Q: The target is a glycine N-acyltransferase-like protein from Boreoeutheria: MLVLNCSTKLLILEKMLKSCFPESLKVYGAVMNINRGNPFQKEVVLDSWPDFKAVITRRQREAETDNLDHYTNAYAVFYKDVRAYRQLLEECDVFNWNQVFQIQGLQSELYDVSKAVANSKQLNVKLTSFKAVHLSPVSTLPDTSFASIGLLKSLHAEFLPCRFHRLILTPATFFGLPHL

The starting antibody Fv, with each chain numbered sequentially, is: VH: EVKLHQSGAELVNPGASVKISCKAPGYKNGNYILEWVKQRPGHGLEWIGEIYPVISDTNYNEKFKDKATFTADTSSNTAYMQLSSLTSDDSAVYYCAKSTYSYWGQGTTVTVSS VL: DIELTQSPSSMYASLGERVTITCKASQDVYSILNWFQQKPGKSPKTLIYHADSLLDGVPSRFSGSGSGQDYSLIISSLEFEDMGIYYCLQFEYFPRTFGGGTKLELK

Computed backbone of the complex, before any changes:
């Protein structure tokens, strides 16, 4: 895996993601926020650069202070090859599997591949899917994460030819979290 | 452990305003979401709205959009709810909670007197 | 608005009895539903997170189950300290909504 933290490379990534709309919209919005002050304390992880096949945004480790906070402990996913995404899922230290969190994306294979890896790590996965809507240039797609919400201001929306998938992942043996 | 600490009870006149605080120590830069809830005997629990301080984003229940105003001071990790134009219907216990509803504040009783 | 209907609205039960409280949502809330207990004059105490996850420090006699529109809180063996009012809460949809409560009293 590679962590992409150079502002110039992130601008290049933004342009590359634009060419992959609509499927890349959730990651694109997150990358824009990361490169513009990073108010949600996230980072970009890729399989390779510049010829990436999978990209995620994740919360920085130091910002993961509440293991129950699935709203802010969220991963946005886009892939050109689902096998590269699966490799990121299986790779050590890419995902924090010891918390309640979300995986979000716009691609049809996201649930099945994520569930398979999550189940092998003894997490339960709960899926919600919505009609995807374009509410403003990029950062306002509907989701249940308040980090990306502009929802109240965009009641008139354009439907996209894809569905937004939200996976909530909960460790199966997880009873009451340690204090944080 | 996340603990939410609210300001103390308020006795106020009709037509006045009151400002309730909710302190969330242990969070940094306002990177949390805080919920506000009203409880009256006989009327149950009602969601007032929420605030995400780091982006100054608010979301109000339509019933309360002309009654409640949310603000926050991210440097002190404190959120505020102001209730305006108070009537007897505003006499209640008000709670703050985390967006996960796993932790609740102790409540602030507001009593509107004649 | 999502309506949460709790049943029963009140009940009497004996110490050691198994207690079941239900919450029916007007539509699927995808298990984004909490159960909390409130004792007289006290703030809410969340017991169950996301339908079935027991919070730390909550006795193991409490459990939650359900999915879709139908959810249950179960107390396997009632203790004196379990008296109070129990509420369900959904936070999948705006506005967030609460059940009407279930008052649990000793016989």
């Amino acid at each position: 895996m590679l962590v992409l933290n150079c502002s110039t490379k992130l601008l290049i990534l933004e342009k590359m993601l634009k060419s992959c709309f609509p499927e890349s919209l959730k990651v694109y919005g997150a990358v824009m926020n990361i490169n513009r002050g990073n108010p949600f304390q996230k980072e970009v992880v890729l399989d390779s650069w510049p010829d990436f096949k999978a990209v995620i945004t994740r919360r920085q480790r130091e910002a993961e202070t509440d293991n129950l906070d699935h709203y802010t402990n969220a991963y946005a996913v886009f892939y050109k090859d689902v096998r590269a995404y699966r490799q990121l899922l299986e790779e050590c230290d890419v995902f924090n599997w010891n918390q309640v969190f979300q995986i979000q994306g716009l691609q049809s294979e996201l649930y099945d591949v994520s569930k398979a890896v999550a189940n092998s790590k003894q997490l339960n996965v709960k899926l919600t899917s919505f009609k995807a809507v374009h509410l403003s240039p990029v950062s306002t797609l509907p989701d249940t994460s308040f980090a990306s919400i502009g929802l109240l201001k965009s009641l008139h929306a354009e439907f996209l030819p894809c569905r937004f998938h939200r996976l909530i992942l909960t460790p199966a043996t997880f009873f009451g979290l340690p204090h944080l | 452990e996340v603990k939410l600490h609210q300001s103390g009870a308020e006795l106020v006149n009709p037509g006045a305003s009151v400002k309730i605080s909710c302190k969330a120590p242990g969070y940094k830069n306002g990177n949390y979401i805080l919920e506000w809830v009203k409880q009256r005997p006989g009327h149950g629990l009602e969601w007032i709205g929420e605030i995400y301080p780091v982006i100054s984003d608010t979301n109000y229940n339509e019933k309360f959009k002309d009654k409640a105003t949310f603000t926050a001071d991210t440097s002190s990790n404190t959120a505020y709810m102001q209730l305006s134009s108070l009537t007897s219907d505003d006499s209640a216990v008000y709670y703050c909670a985390k967006s996960t509803y796993s932790y609740w504040g102790q409540g602030t009783t507001v009593t509107v007197s004649s | 608005d999502i309506e949460l209907t709790q049943s029963p609205s009140s009940m009497y039960a004996s110490l050691g009895e198994r207690v079941t409280i239900t919450c029916k949502a007007s539509q699927d809330v995808y298990s984004i539903l909490n159960w909390f207990q409130q004792k007289p004059g006290k703030s809410p105490k969340t017991l169950i997170y996301h339908a079935d996850s027991l919070l730390d420090g909550v006795p193991s006699r409490f459990s939650g189950s359900g999915s879709g529109q139908d959810y249950s809180l179960i107390i396997s063996s009632l203790e004196f300290e379990d008296m109070g009012i129990y509420y369900c809460l959904q936070f999948e949809y705006f506005p967030r909504t609460f059940g009407g409560g279930t008052k649990l009293e000793l016989k």

A: All structures and binding effects here are computed predictions, not laboratory measurements.

Q: Heavy Thr100, in CDR-H3, rests against the target's Leu68 and Asp69. What does isoleucine in its place do?

A: Predicted affinity falls. The model cannot place this design reliably, so its contacts are unknown. The site may need a hydroxyl or lack room for isoleucine.

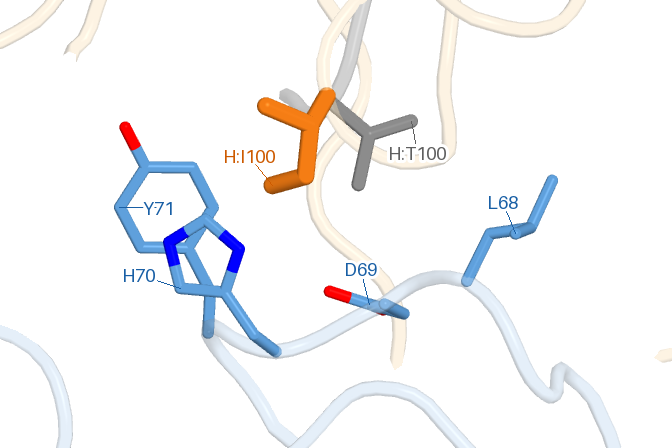
Isoleucine (new, orange) in place of heavy Thr100 (old, gray), with target Leu68 and Asp69 (blue). The close-ups each come from a single predicted structure, whose polar contacts are dashed; some don't hold up in repeat predictions, and the text doesn't count them.

Q: Light Tyr49, a framework residue, touches target Leu68 and Val100 and hydrogen-bonds to His70 and the Leu68 backbone. What about glutamate there?

A: Predicted affinity falls sharply, leaving no dependable pose. A charged side chain is probably a poor substitute for a ring against leucine and valine.

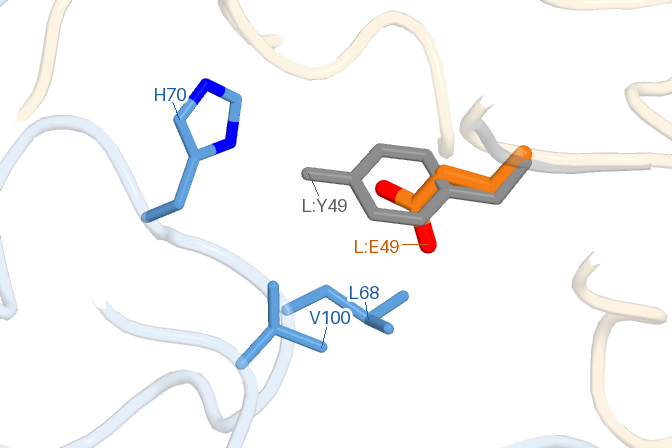
Glutamate in place of light Tyr49, overlaid on the parent's pose, with target Leu68, His70 and Val100.

Q: Heavy Asn31 hydrogen-bonds to target Gln41. Suppose it becomes aspartate, while alanine replaces heavy Thr100 beside target Leu68 and Asp69?

A: The design is less likely to bind, by the model, and its placement is uncertain. Each mutation removes a hydrogen-bond donor, but their effects cannot be separated.

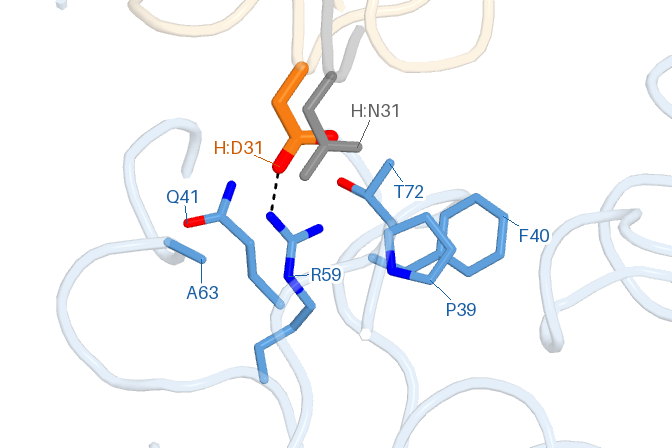
Aspartate in place of heavy Asn31, with target Phe40 and Gln41.

Q: And leucine in place of heavy Ser99, which lies against target Tyr71?

A: Predicted affinity decreases. There is no trustworthy pose to inspect, though leucine may crowd this part of CDR-H3.

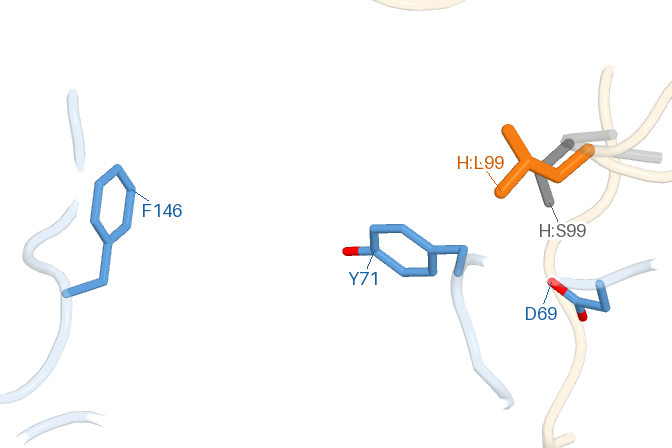
Leucine in place of heavy Ser99, with target Asp69 and Tyr71.

Q: Heavy Tyr52, in CDR-H2, meets target Phe40. How does valine fare there?

A: It lowers predicted affinity and leaves the binding geometry unresolved. Valine presumably lacks the reach and flat surface of an aromatic ring.

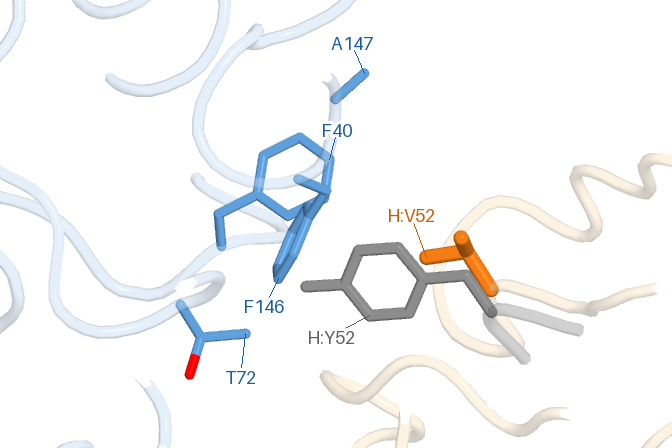
Valine in place of heavy Tyr52, with target Phe40 and Phe146.

Q: What about glycine for that tyrosine, plus leucine in place of light Tyr30, which touches target Thr128?

A: Predicted affinity falls steeply, with no reliable pose. That fits a need for the ring at heavy 52, though the light mutation may contribute too.

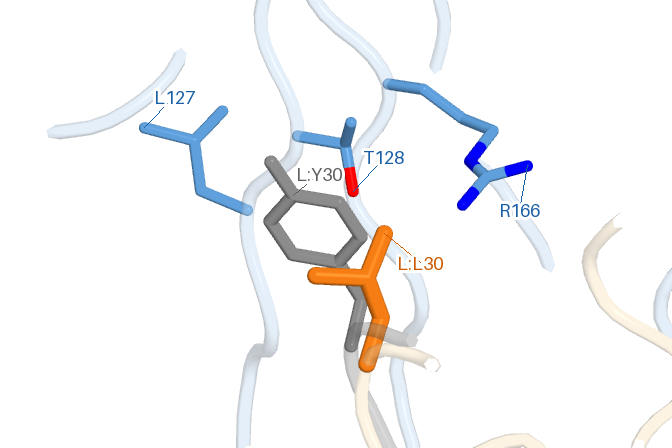
Leucine in place of light Tyr30, with target Thr128 and Arg166.

Q: Light Leu54, in CDR-L2, only grazes target Gly176. What does proline do?

A: Predicted affinity is essentially unchanged, and the parent stays. Proline brushes target Leu177, while light Asp56 loses contact with Gly176. These peripheral contacts seem to matter little.

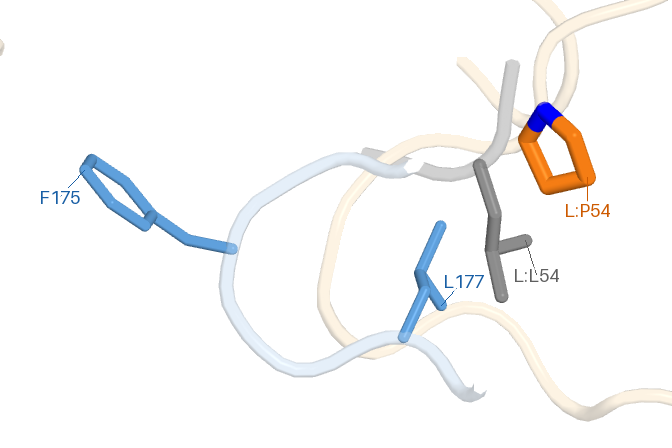
Proline in place of light Leu54, with target Phe175 and Leu177.

Q: Light His50 leans on target His70 and hydrogen-bonds to it, while its backbone bonds to target Lys126. What if it becomes tyrosine?

A: Predicted affinity holds about level, so histidine stays. Tyrosine keeps the His70 contacts and reaches target Val100, Ile168 and Thr170. The Lys126 bond goes, as does light Tyr30's contact with target Thr128, so gains and losses may cancel.

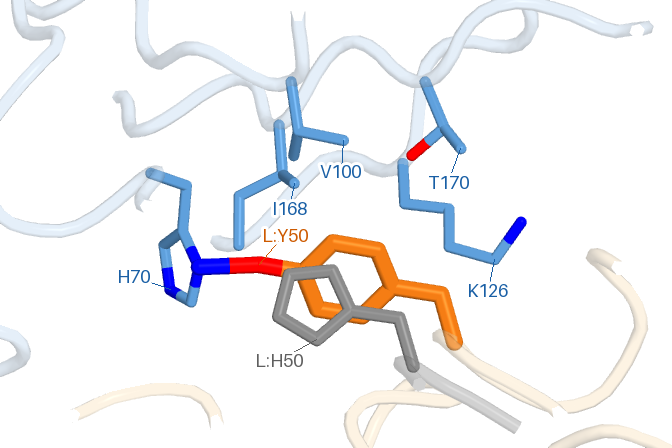
Tyrosine in place of light His50, with target His70, Val100, Ile168 and Thr170.

Q: Light Ser31 sits against target Lys126. What happens with lysine in its place?

A: By the model, the design is less likely to bind. Its pose is uncertain, but repulsion between the lysines is a plausible cause.

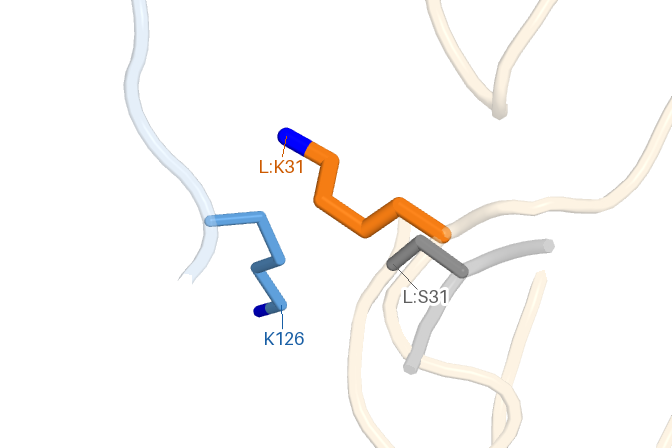
Lysine in place of light Ser31, with target Lys126.

Q: Heavy Ile33, in CDR-H1, touches target Phe146. What about tyrosine there?

A: Predicted affinity rises sharply, and this design becomes the parent. The pose shifts, setting the new ring against target Tyr71 and Thr72. Heavy Tyr52 gains a hydrogen bond to target Arg59, although heavy Ser99 and light Phe91 give up contacts with Tyr71. The larger ring probably fills this aromatic region better.

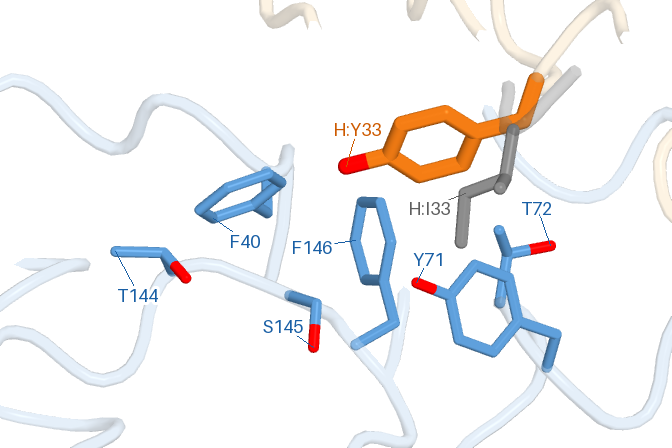
Tyrosine in place of heavy Ile33, with target Tyr71, Thr72 and Phe146.

Q: Heavy Thr100 still rests on target Leu68 and Asp69. What does serine in its place do?

A: Predicted affinity increases, and the mutation is carried forward. Serine hydrogen-bonds to the Leu68 backbone, and heavy Ser99 gains a bond to target Asp66. Dropping the methyl while keeping the hydroxyl may let the loop settle, consistent with bulkier isoleucine faring poorly.

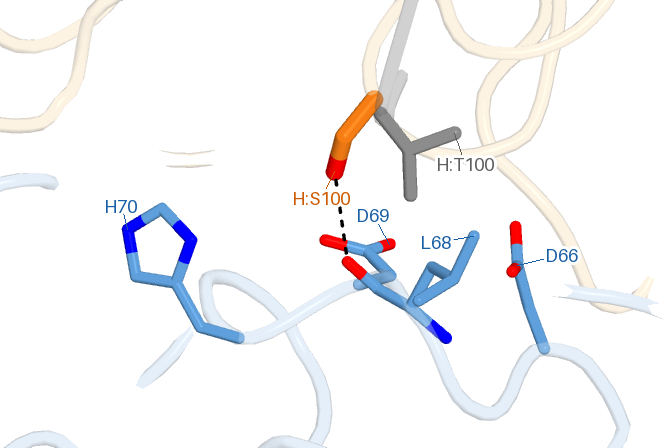
Serine in place of heavy Thr100, with target Asp66, Leu68 and Asp69.

Q: Suppose heavy Ser100, bonded to the target's Leu68 backbone, returns to threonine, and tryptophan replaces light Phe94, which has no stable target contact in this parent?

A: Predicted affinity decreases greatly. Tryptophan reaches target Ala147, but the bond from heavy 100 to Leu68 disappears, along with heavy Ser99's side-chain bond to target Asp66. Undoing the serine probably explains some of the loss; tryptophan's share is unknown.

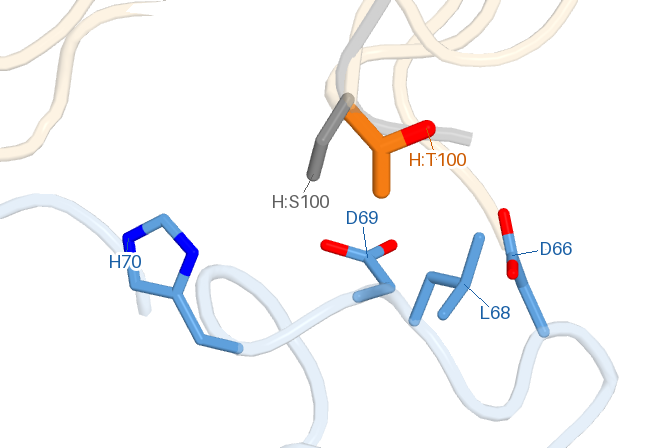
Threonine in place of heavy Ser100, with target Asp66, Leu68 and Asp69.

Q: What about aspartate for that same serine, together with leucine in place of heavy Asn59, which makes no lasting target contact?

A: This design is much less likely to bind, by the model. The pose shifts, and leucine merely skims target Lys153. Aspartate touches target Leu68 without the hydrogen bond and sits near target Asp66. Charge repulsion is a likely contributor, although neither mutation is tested alone.

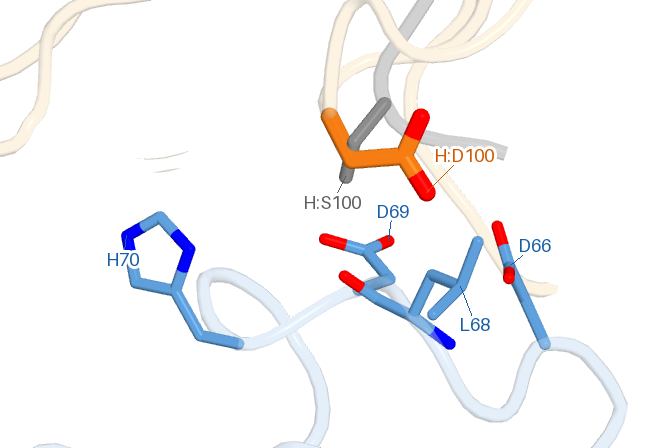
Aspartate in place of heavy Ser100, with target Asp66, Leu68 and Asp69.

Q: Light Glu92, in CDR-L3, forms a salt bridge with target Arg166. How does tyrosine fare there?

A: Predicted affinity falls a long way. Tyrosine makes only glancing contact with target Thr128, Phe130 and Arg166. Light Tyr30 also loses target Phe130, and light Tyr49 loses its bond to the Leu68 backbone. The charge pair appears to help anchor the light chain.

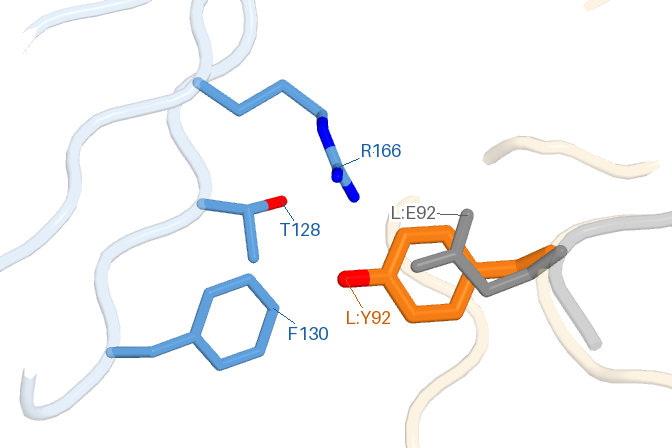
Tyrosine in place of light Glu92, with target Thr128, Phe130 and Arg166.

Q: Light Ser53 grazes target Thr170, and light Asp56 has no persistent target contact in the parent. What about asparagine in place of Ser53 and isoleucine in place of Asp56?

A: Predicted affinity rises, and both mutations are kept. Asparagine lies against target Phe175, isoleucine meets Phe174 and Phe175, and light Leu54 gains a backbone hydrogen bond with target Gly176. Nonpolar isoleucine plausibly suits these rings better than aspartate, but the gain belongs to the pair.

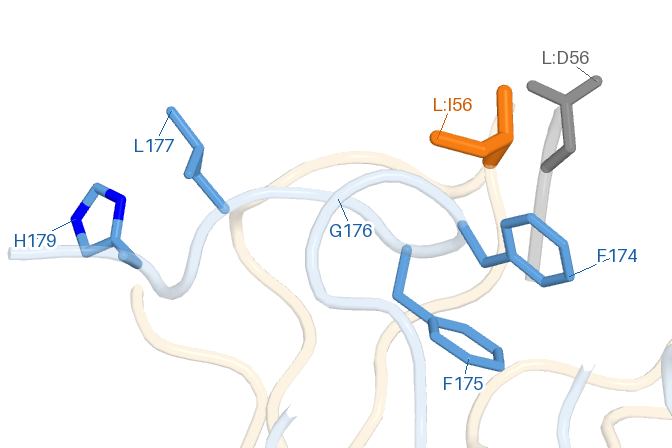
Isoleucine in place of light Asp56, with target Phe174, Phe175 and Gly176.

Q: Heavy Val54 makes faint contact with target Gln41. What does isoleucine do there?

A: Predicted affinity hardly moves, and the parent is retained. Isoleucine's contact is faint too, though neighboring heavy Ile55 now touches Gln41. An extra carbon seems to add little here.

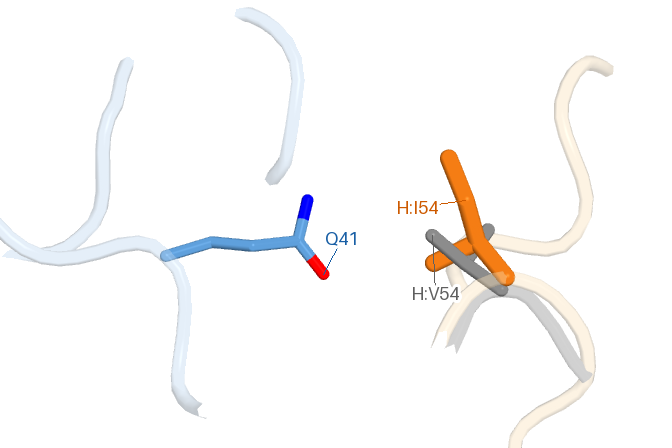
Isoleucine in place of heavy Val54, with target Gln41.

Q: Which design is best overall?

A: The one with heavy Tyr33 and Ser100 and light Asn53 and Ile56. Its predicted affinity is far above the starting design's, and its interface is modelled with confidence.

Its sequence is: VH: EVKLHQSGAELVNPGASVKISCKAPGYKNGNYYLEWVKQRPGHGLEWIGEIYPVISDTNYNEKFKDKATFTADTSSNTAYMQLSSLTSDDSAVYYCAKSSYSYWGQGTTVTVSS VL: DIELTQSPSSMYASLGERVTITCKASQDVYSILNWFQQKPGKSPKTLIYHADNLLIGVPSRFSGSGSGQDYSLIISSLEFEDMGIYYCLQFEYFPRTFGGGTKLELK

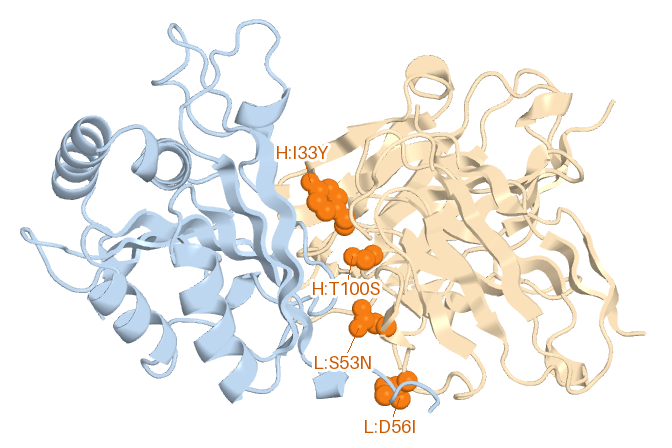
The final complex, with the target pale blue, the binder pale orange and the changed side chains as orange spheres.

Q: What does this target want from a binder?

A: The predictions favor aromatic rings at heavy 33 and 52, around target Tyr71, Thr72 and Phe146, and at light 49, against target Leu68 and Val100. Beside the target loop holding Asp66 and Leu68, they favor small hydrogen-bonding serines at heavy 99 and 100, with heavy Lys98 pairing with Asp66.

Light 92 should stay acidic for target Arg166, and light Asp52 supplies a similar salt bridge to target Lys126. Light 50 accepts histidine or tyrosine against target His70. Light Asn53 and Ile56 are favored together over target Phe174 and Phe175.

The predictions argue against bulk at heavy 99 and 100, removing the rings at heavy 52 or light 49, and putting like charges near target Asp66 or Lys126.